# Side chains at the interface of a minibinder and an AraC-type domain protein

The target was a bacterial protein containing an AraC-type arabinose-binding/dimerisation domain.

Target sequence: MLKRTLAILALGSAVAIGVSAQTNSSAPALYVKGADIAALLQQSLTERPAMGASLITTSDHYRINLITRTEAHGAIVHRPGTELHYIVEGSGVLTTGGTVNRPADGGPATSEGGVSQRVTKGDAILIPEGTPHHYTEVDGAITYLEVRFNVPVE

Starting minibinder, 88 residues: MLEQLERIKKKVEKGEGDPFAIFDQLTNLNEELYPELKDPEDRRELTRAYNKMELIFALTPGISEKEKRKELKKFIEKAQELARKLEQ

Co-folded model of the target and the binder:
């Protein structure tokens, strides 16, 4: 008995607003058209040429985006969340780890002592929660699927 | 950190500065503040505030500058609230 469907006379809304289904129910798969993802990414790039994003889905447990970067950017750290980057197109250098330095003038954060890895289409990179990362080189553009999730990896 | 947040908030309220540049500054401040918060609920509150701002700025095209500035201010105010706990 998940909820009571209310008759039309329920202007006062005894319609159970979403008492959310309990964890035992089977949720439907989410389908998002690739054309819609691409269109939102392009619109985003028009507004912010350095970095476009197309949000595929978000929840309390994960966030999935398609990201295009056209420029190197400052170091980023995520807490909470572990992040997968799967390179869909393009290439560049991803630098991970090291010690983050935040300039006093508020400019882009840098990192020192990290590992730089050239990445290209088809590569996958898992970035643990708390690990600094940034694309320190972008060869024109790089597009990657970004999956951030909170599930502990250890 | 409180002084820096207040300066940024005043710029936002006056309509000054590039909203995306301000968002990047706030991302850096979020990354500095989060590990300093010891209470898990405070960390959750900061994360929710940051995620709402990020959704508008990085993930939702077509949002007006007025609405972007409103979201910047909301995050700044939450960050100030939480940062004050560290100084007391």
């Amino acid at each position: 008995m998940l909820k009571r469907t209310l008759a039309i006379l329920a202007l006062g809304s005894a319609v159970a607003i979403g008492v959310s289904a309990q964890t035992n129910s089977s949720a439907p798969a989410l389908y998002v058209k690739g054309a819609d993802i691409a269109a939102l990414l392009q619109q985003s790039l028009t507004e912010r040429p350095a970095m476009g994003a197309s949000l595929i889905t978000t929840s309390d447990h994960y966030r999935i985006n398609l990201i295009t970067r056209t420029e190197a950017h400052g170091a980023i750290v995520h807490r909470p969340g572990t992040e997968l980057h799967y390179i869909v197109e393009g290439s560049g250098v991803l630098t991970t780890g090291g010690t983050v330095n935040r300039p006093a003038d508020g400019g882009p954060a840098t990192s020192e002592g990290g590992v730089s890895q050239r990445v290209t289409k088809g590569d996958a990179i898992l970035i643990p929660e708390g690990t600094p990362h940034h694309y320190t080189e972008v060869d024109g553009a790089i597009t990657y699927l970004e999956v951030r999730f909170n599930v502990p990896v250890e | 950190m409180l002084e820096q947040l207040e300066r940024i908030k005043k710029k936002v309220e006056k309509g000054e500065g590039d909203p995306f540049a301000i968002f990047d500054q706030l991302t850096n401040l979020n990354e500095e503040l989060y590990p300093e918060l010891k209470d898990p609920e405070d960390r959750r509150e900061l994360t929710r505030a940051y995620n709402k701002m990020e959704l508008i700025f990085a993930l939702t095209p077509g949002i007006s500058e007025k609405e972007k500035r409103k979201e910047l201010k909301k995050f700044i105010e939450k960050a100030q609230e939480l940062a004050r706990k560290l100084e007391q």

The site on the target spanned a helix (L40, Q43, S44, E47) followed by R48, a set of strands (including M51, L55, R63, N65 and R148), and loops carrying A75 to P80 and R102. The binder faced it mainly with helices 2 and 3 and the loop after them.

Each mutant was made from, and compared with, the best design so far, called the parent. All structures, and all gains, losses and ties, were computed rather than measured.

## 1. F20Y and F23L

With F20Y and F23L, predicted affinity stayed about the same. In binder helix 2, Y20 lay against target R48 as F20 had, consistent with either aromatic ring suiting an arginine. Position 23 made no steady target contact with either side chain. Binder R48 gained a salt bridge to target D60, but the parent was kept.

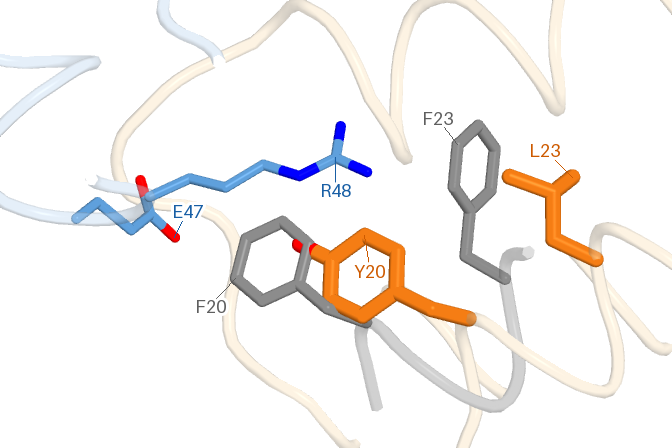
F20Y and F23L near target E47 and R48, with old side chains gray, new ones orange and target residues blue. The close-ups each come from a single predicted structure, whose polar contacts are dashed; the text counts only contacts that most of the models share.

## 2. P35Q

The P35Q mutant roughly preserved modelled binding. P35, in binder helix 2, only grazed target R79, whereas glutamine rested against it. The fuller contact brought no clear benefit, and proline stayed.

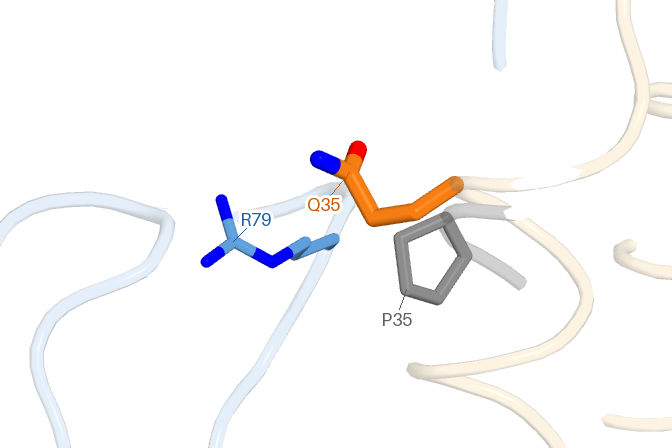
P35Q beside target R79.

## 3. L59W

Relative to the parent, L59W hardly altered the computed association. Leucine and tryptophan at this position in binder helix 3 both covered target L55, R63 and N65, suggesting room for a larger group but little reward for it. Binder N28 lost its hydrogen bond to target R102. The edit was dropped.

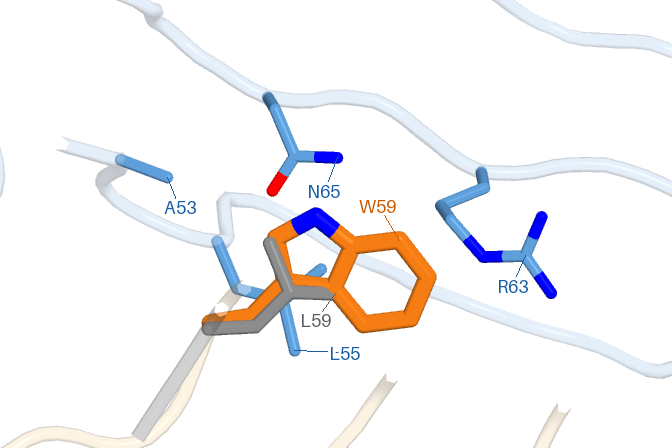
L59W with target A53, L55, R63 and N65.

## 4. P61S

P61S came out about equal to the parent in predicted binding. In the binder loop after helix 3, serine met target Q43 and S44 just as proline had, so the ring seemed dispensable there. The salt bridge from binder R48 to target D60 appeared again, and the parent remained.

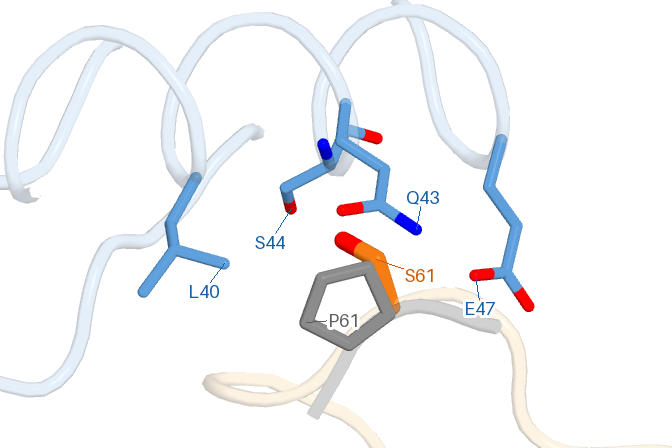
P61S facing target L40, Q43, S44 and E47.

## 5. E31W and P35Y

E31W with P35Y was essentially neutral for modelled binding. In binder helix 2, E31 had touched target V77, hydrogen-bonded to its backbone and formed a salt bridge with target R102. Tryptophan kept both V77 interactions and exchanged R102 for target H78 and R79. Y35, like proline, only brushed target R79, and binder E32 lost its packing against target R102. Gains and losses may have cancelled, and neither edit was kept.

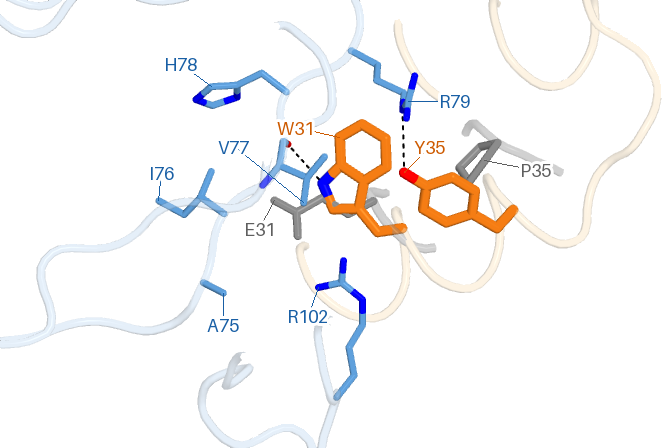
E31W and P35Y with target A75 to R79 and R102.

## 6. P61I

After P61I, expected affinity remained close to the parent's, although the pose shifted. In the binder loop, isoleucine met target E47 in place of Q43 and S44. Packing was also lost between binder E32 and target R102, and between binder L59 and target L55. The contacts did not explain why this cost so little. Proline was retained.

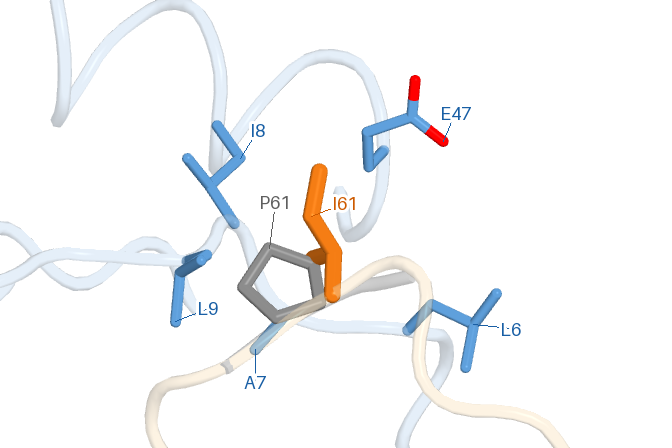
P61I with target L6 to L9 and E47, the old binder laid onto the new pose.

## 7. D24M and F57V

The mutant carrying D24M and F57V showed greatly enhanced predicted binding. In binder helix 2, D24 had formed a salt bridge with target R48, whereas methionine settled against target I76, a good chemical match for a flexible, nonpolar side chain. In helix 3, F57 had made no steady target contact, and valine only skimmed target R48.

Next door, the backbone of binder A58 gained a hydrogen bond to target R48, so that arginine had a new partner. Binder R48 also bridged to target D60, while binder E32 lost its packing against target R102. The nonpolar contact and the backbone bond plausibly helped, but neither edit was tested alone. Both were carried forward in the new parent.

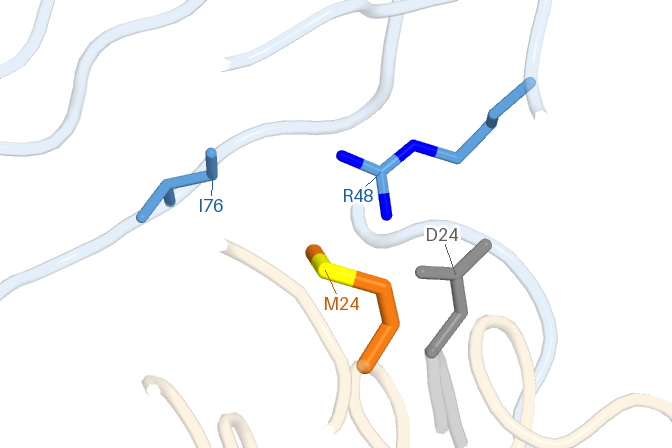
D24M with target R48 and I76.

## 8. F20D and P61Q

Compared with this new parent, F20D with P61Q greatly weakened the modelled association. In binder helix 2, aspartate scarcely reached target R48, where the F20 ring had rested. In the loop, Q61 kept contact with target Q43 and S44 and added hydrogen bonds to S44 and the A53 backbone.

The backbone hydrogen bond to target R48 moved from binder A58 to V57, and binder K68 brought a like charge near that arginine. Disturbance around target R48 was a plausible cause, though the effects of the two edits could not be separated. Both were discarded.

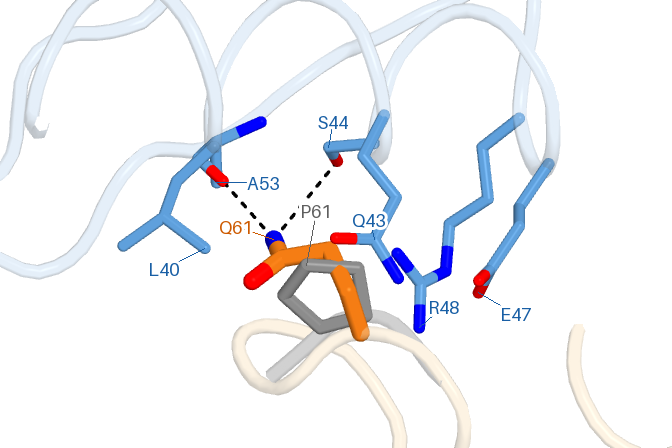
P61Q among target L40, Q43, S44, E47, R48 and A53.

## 9. Y34N and E54R

Y34N with E54R came out far worse than the parent in predicted binding. Y34, in binder helix 2, had lain against target R79 and P80, and E54, in helix 3, had formed salt bridges with target R63 and R148. The mutant could not be placed reliably on the target, so its contacts were unknown. Putting a positive charge beside two arginines, removing the aromatic ring, or both could have been responsible. The parent stood.

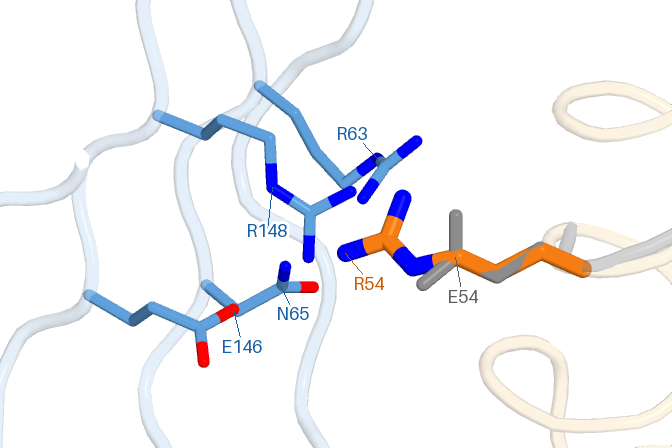
E54R near target R63, N65, E146 and R148, the mutant laid onto the parent's pose.

## 10. N28Q

N28Q made little difference to computed binding. Both amides, in binder helix 2, leaned on target R102, so the extra methylene seemed to offer little. Binder N51 picked up a contact with target R63, but the edit was not kept.

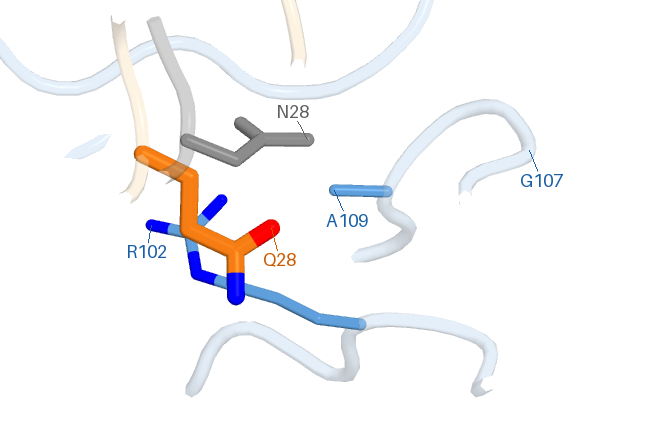
N28Q with target R102, G107 and A109.

## 11. E31A

With E31A, predicted affinity rose sharply. In the parent's helix 2, glutamate had touched target V77 and formed a salt bridge with target R102. Alanine gave up that bridge and sat against target V77 and R79.

Contacts changed elsewhere too. Binder N28 left target R102 and hydrogen-bonded to the backbone of target A75, binder Q4 hydrogen-bonded to target R102, and binder F20 reached target M51. The small side chain may have let the helix seat more favorably along the target loop. This single edit showed that a salt bridge could be worth surrendering, and the mutant became the parent.

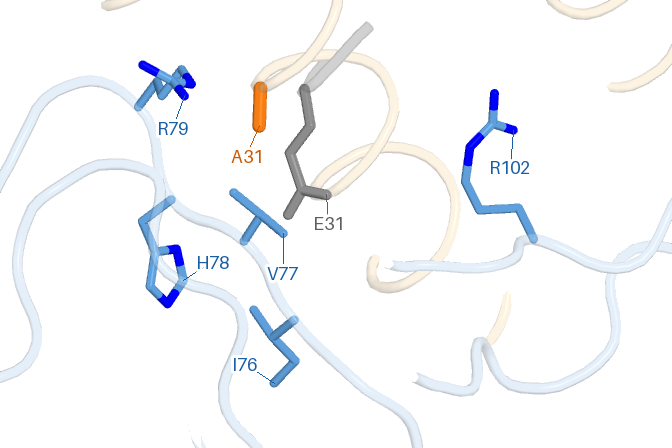
E31A beside target I76 to R79 and R102.

## 12. L55I and L59V

The L55I and L59V mutant left modelled binding about where it was. In helix 3, binder L55 had only grazed target L55 and R63, while isoleucine made firmer contact with target L55. Binder position 59 turned from target R63 and N65 to that same leucine, and binder Q25 lost touch with target G106. One nonpolar arrangement seemed as good as the other, and the parent stayed.

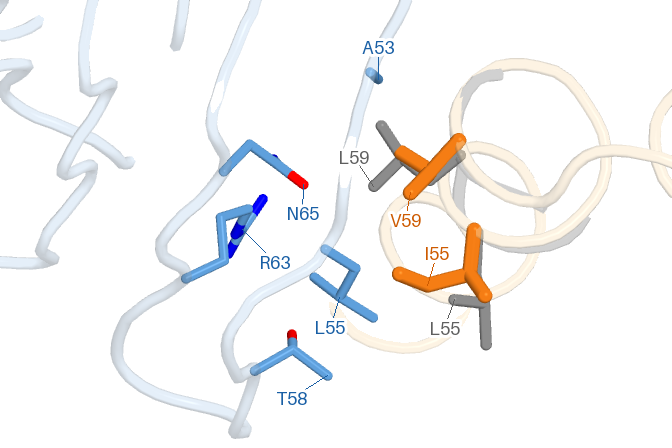
Binder edits L59V and L55I with target A53, L55, T58, R63 and N65.

## 13. A31S and T60I

Against the parent, A31S with T60I scarcely changed the predicted association. In binder helix 2, serine kept alanine's contacts with target V77 and R79, adding target H78 and a backbone hydrogen bond to R79. A second small residue thus appeared to fit. In the binder loop, T60 had brushed target E47, while isoleucine found no steady partner, and binder P61 lost contact with target L40. Neither edit was adopted.

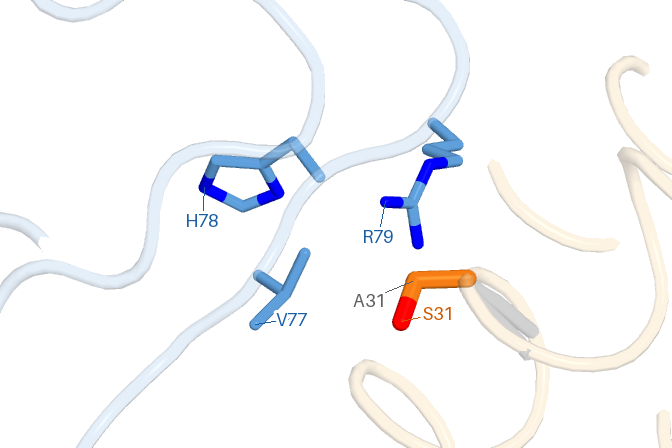
A31S with target V77, H78 and R79.

## 14. N30D and L59D

N30D with L59D was roughly equivalent to the parent in computed binding. In binder helix 2, N30 had hydrogen-bonded to the backbone of target R79, a residue that aspartate hardly reached. In helix 3, D59 replaced leucine's packing against target R63 and N65 with a salt bridge to R63 and contact with target L55.

Binder A31 gained contact with target H78, but binder N51 lost its backbone hydrogen bond to target R63, and binder P61 left target L40. The new charge pair may only have offset the losses. The parent was retained.

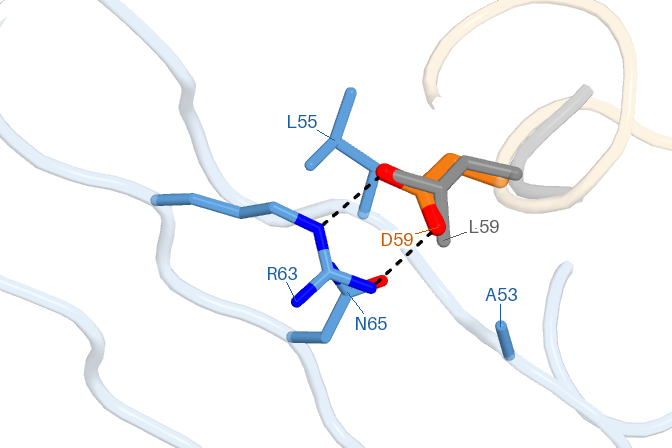
L59D facing target A53, L55, R63 and N65.

## 15. Q25R

Q25R had little effect on expected binding. Glutamine and arginine in binder helix 2 both lay against target G106. The added charge formed no salt bridge with the target, and the edit was set aside.

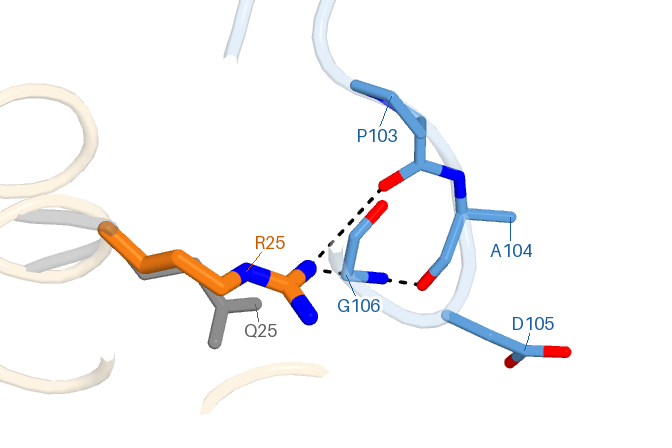
Q25R beside target P103, A104, D105 and G106.

## 16. F20E and A31Y

With F20E and A31Y, both in binder helix 2, predicted affinity fell steeply. E20 formed a salt bridge with target R48 but lacked the ring's packing against target R48 and M51. Y31 kept alanine's contacts with target V77 and R79, reached target H78 and G130, and hydrogen-bonded to R79.

Binder N28 switched its hydrogen bond from the target A75 backbone to target R102. Binder Q4 lost its bond to that arginine, and binder Q25 left target G106. Tyrosine may have unseated the helix, although tryptophan had been tolerated in place of glutamate in an earlier parent. Losing the F20 ring was at least as plausible a cause. Neither edit was kept.

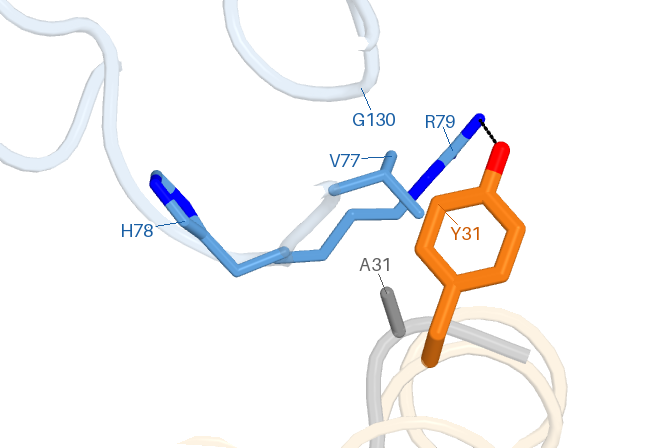
A31Y with target V77, H78, R79 and G130.

## The best design and what the target favored

The best design was mutant 11, which carried D24M, E31A and F57V and was predicted to bind far better than the start.

Final sequence: MLEQLERIKKKVEKGEGDPFAIFMQLTNLNAELYPELKDPEDRRELTRAYNKMELIVALTPGISEKEKRKELKKFIEKAQELARKLEQ

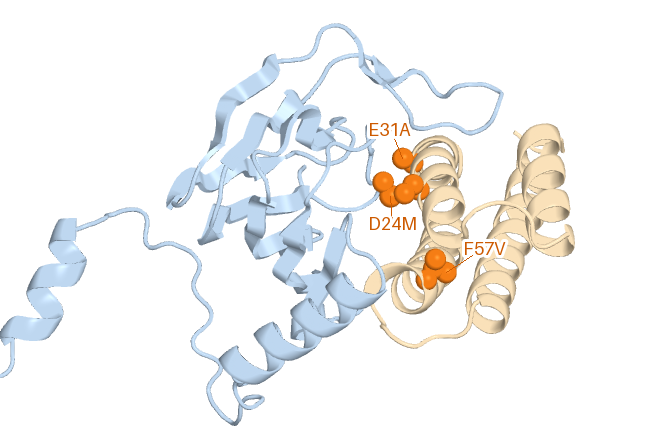
The final complex, with the target pale blue, the binder pale orange and side chains that differ from the start as orange spheres.

On binder helix 2, the predictions favored an aromatic residue at position 20 against target R48 and M51, and methionine at 24 against target I76, the latter tested only together with valine at 57. They favored a small residue at 31 beside target V77 and R79, with alanine preferred over glutamate and serine tolerated. Around these, binder N28 and N30 hydrogen-bonded to the target loop's backbone, binder E32 paired with target R102, and binder Y34 covered target R79 and P80.

On helix 3, the favored design kept an acid at 54 facing target R63 and R148, and a backbone hydrogen bond from A58 to target R48. Binder positions 25, 35, 59 and 61 accepted other side chains without clear gain.

The predictions argued against an acid at binder position 20, tyrosine in place of A31, and Y34N with E54R, although each warning came from a double mutant. Despite the site's many arginines, added acids brought no predicted gain, and both large improvements gave up a salt bridge while adding nonpolar contact and hydrogen bonds involving the backbone.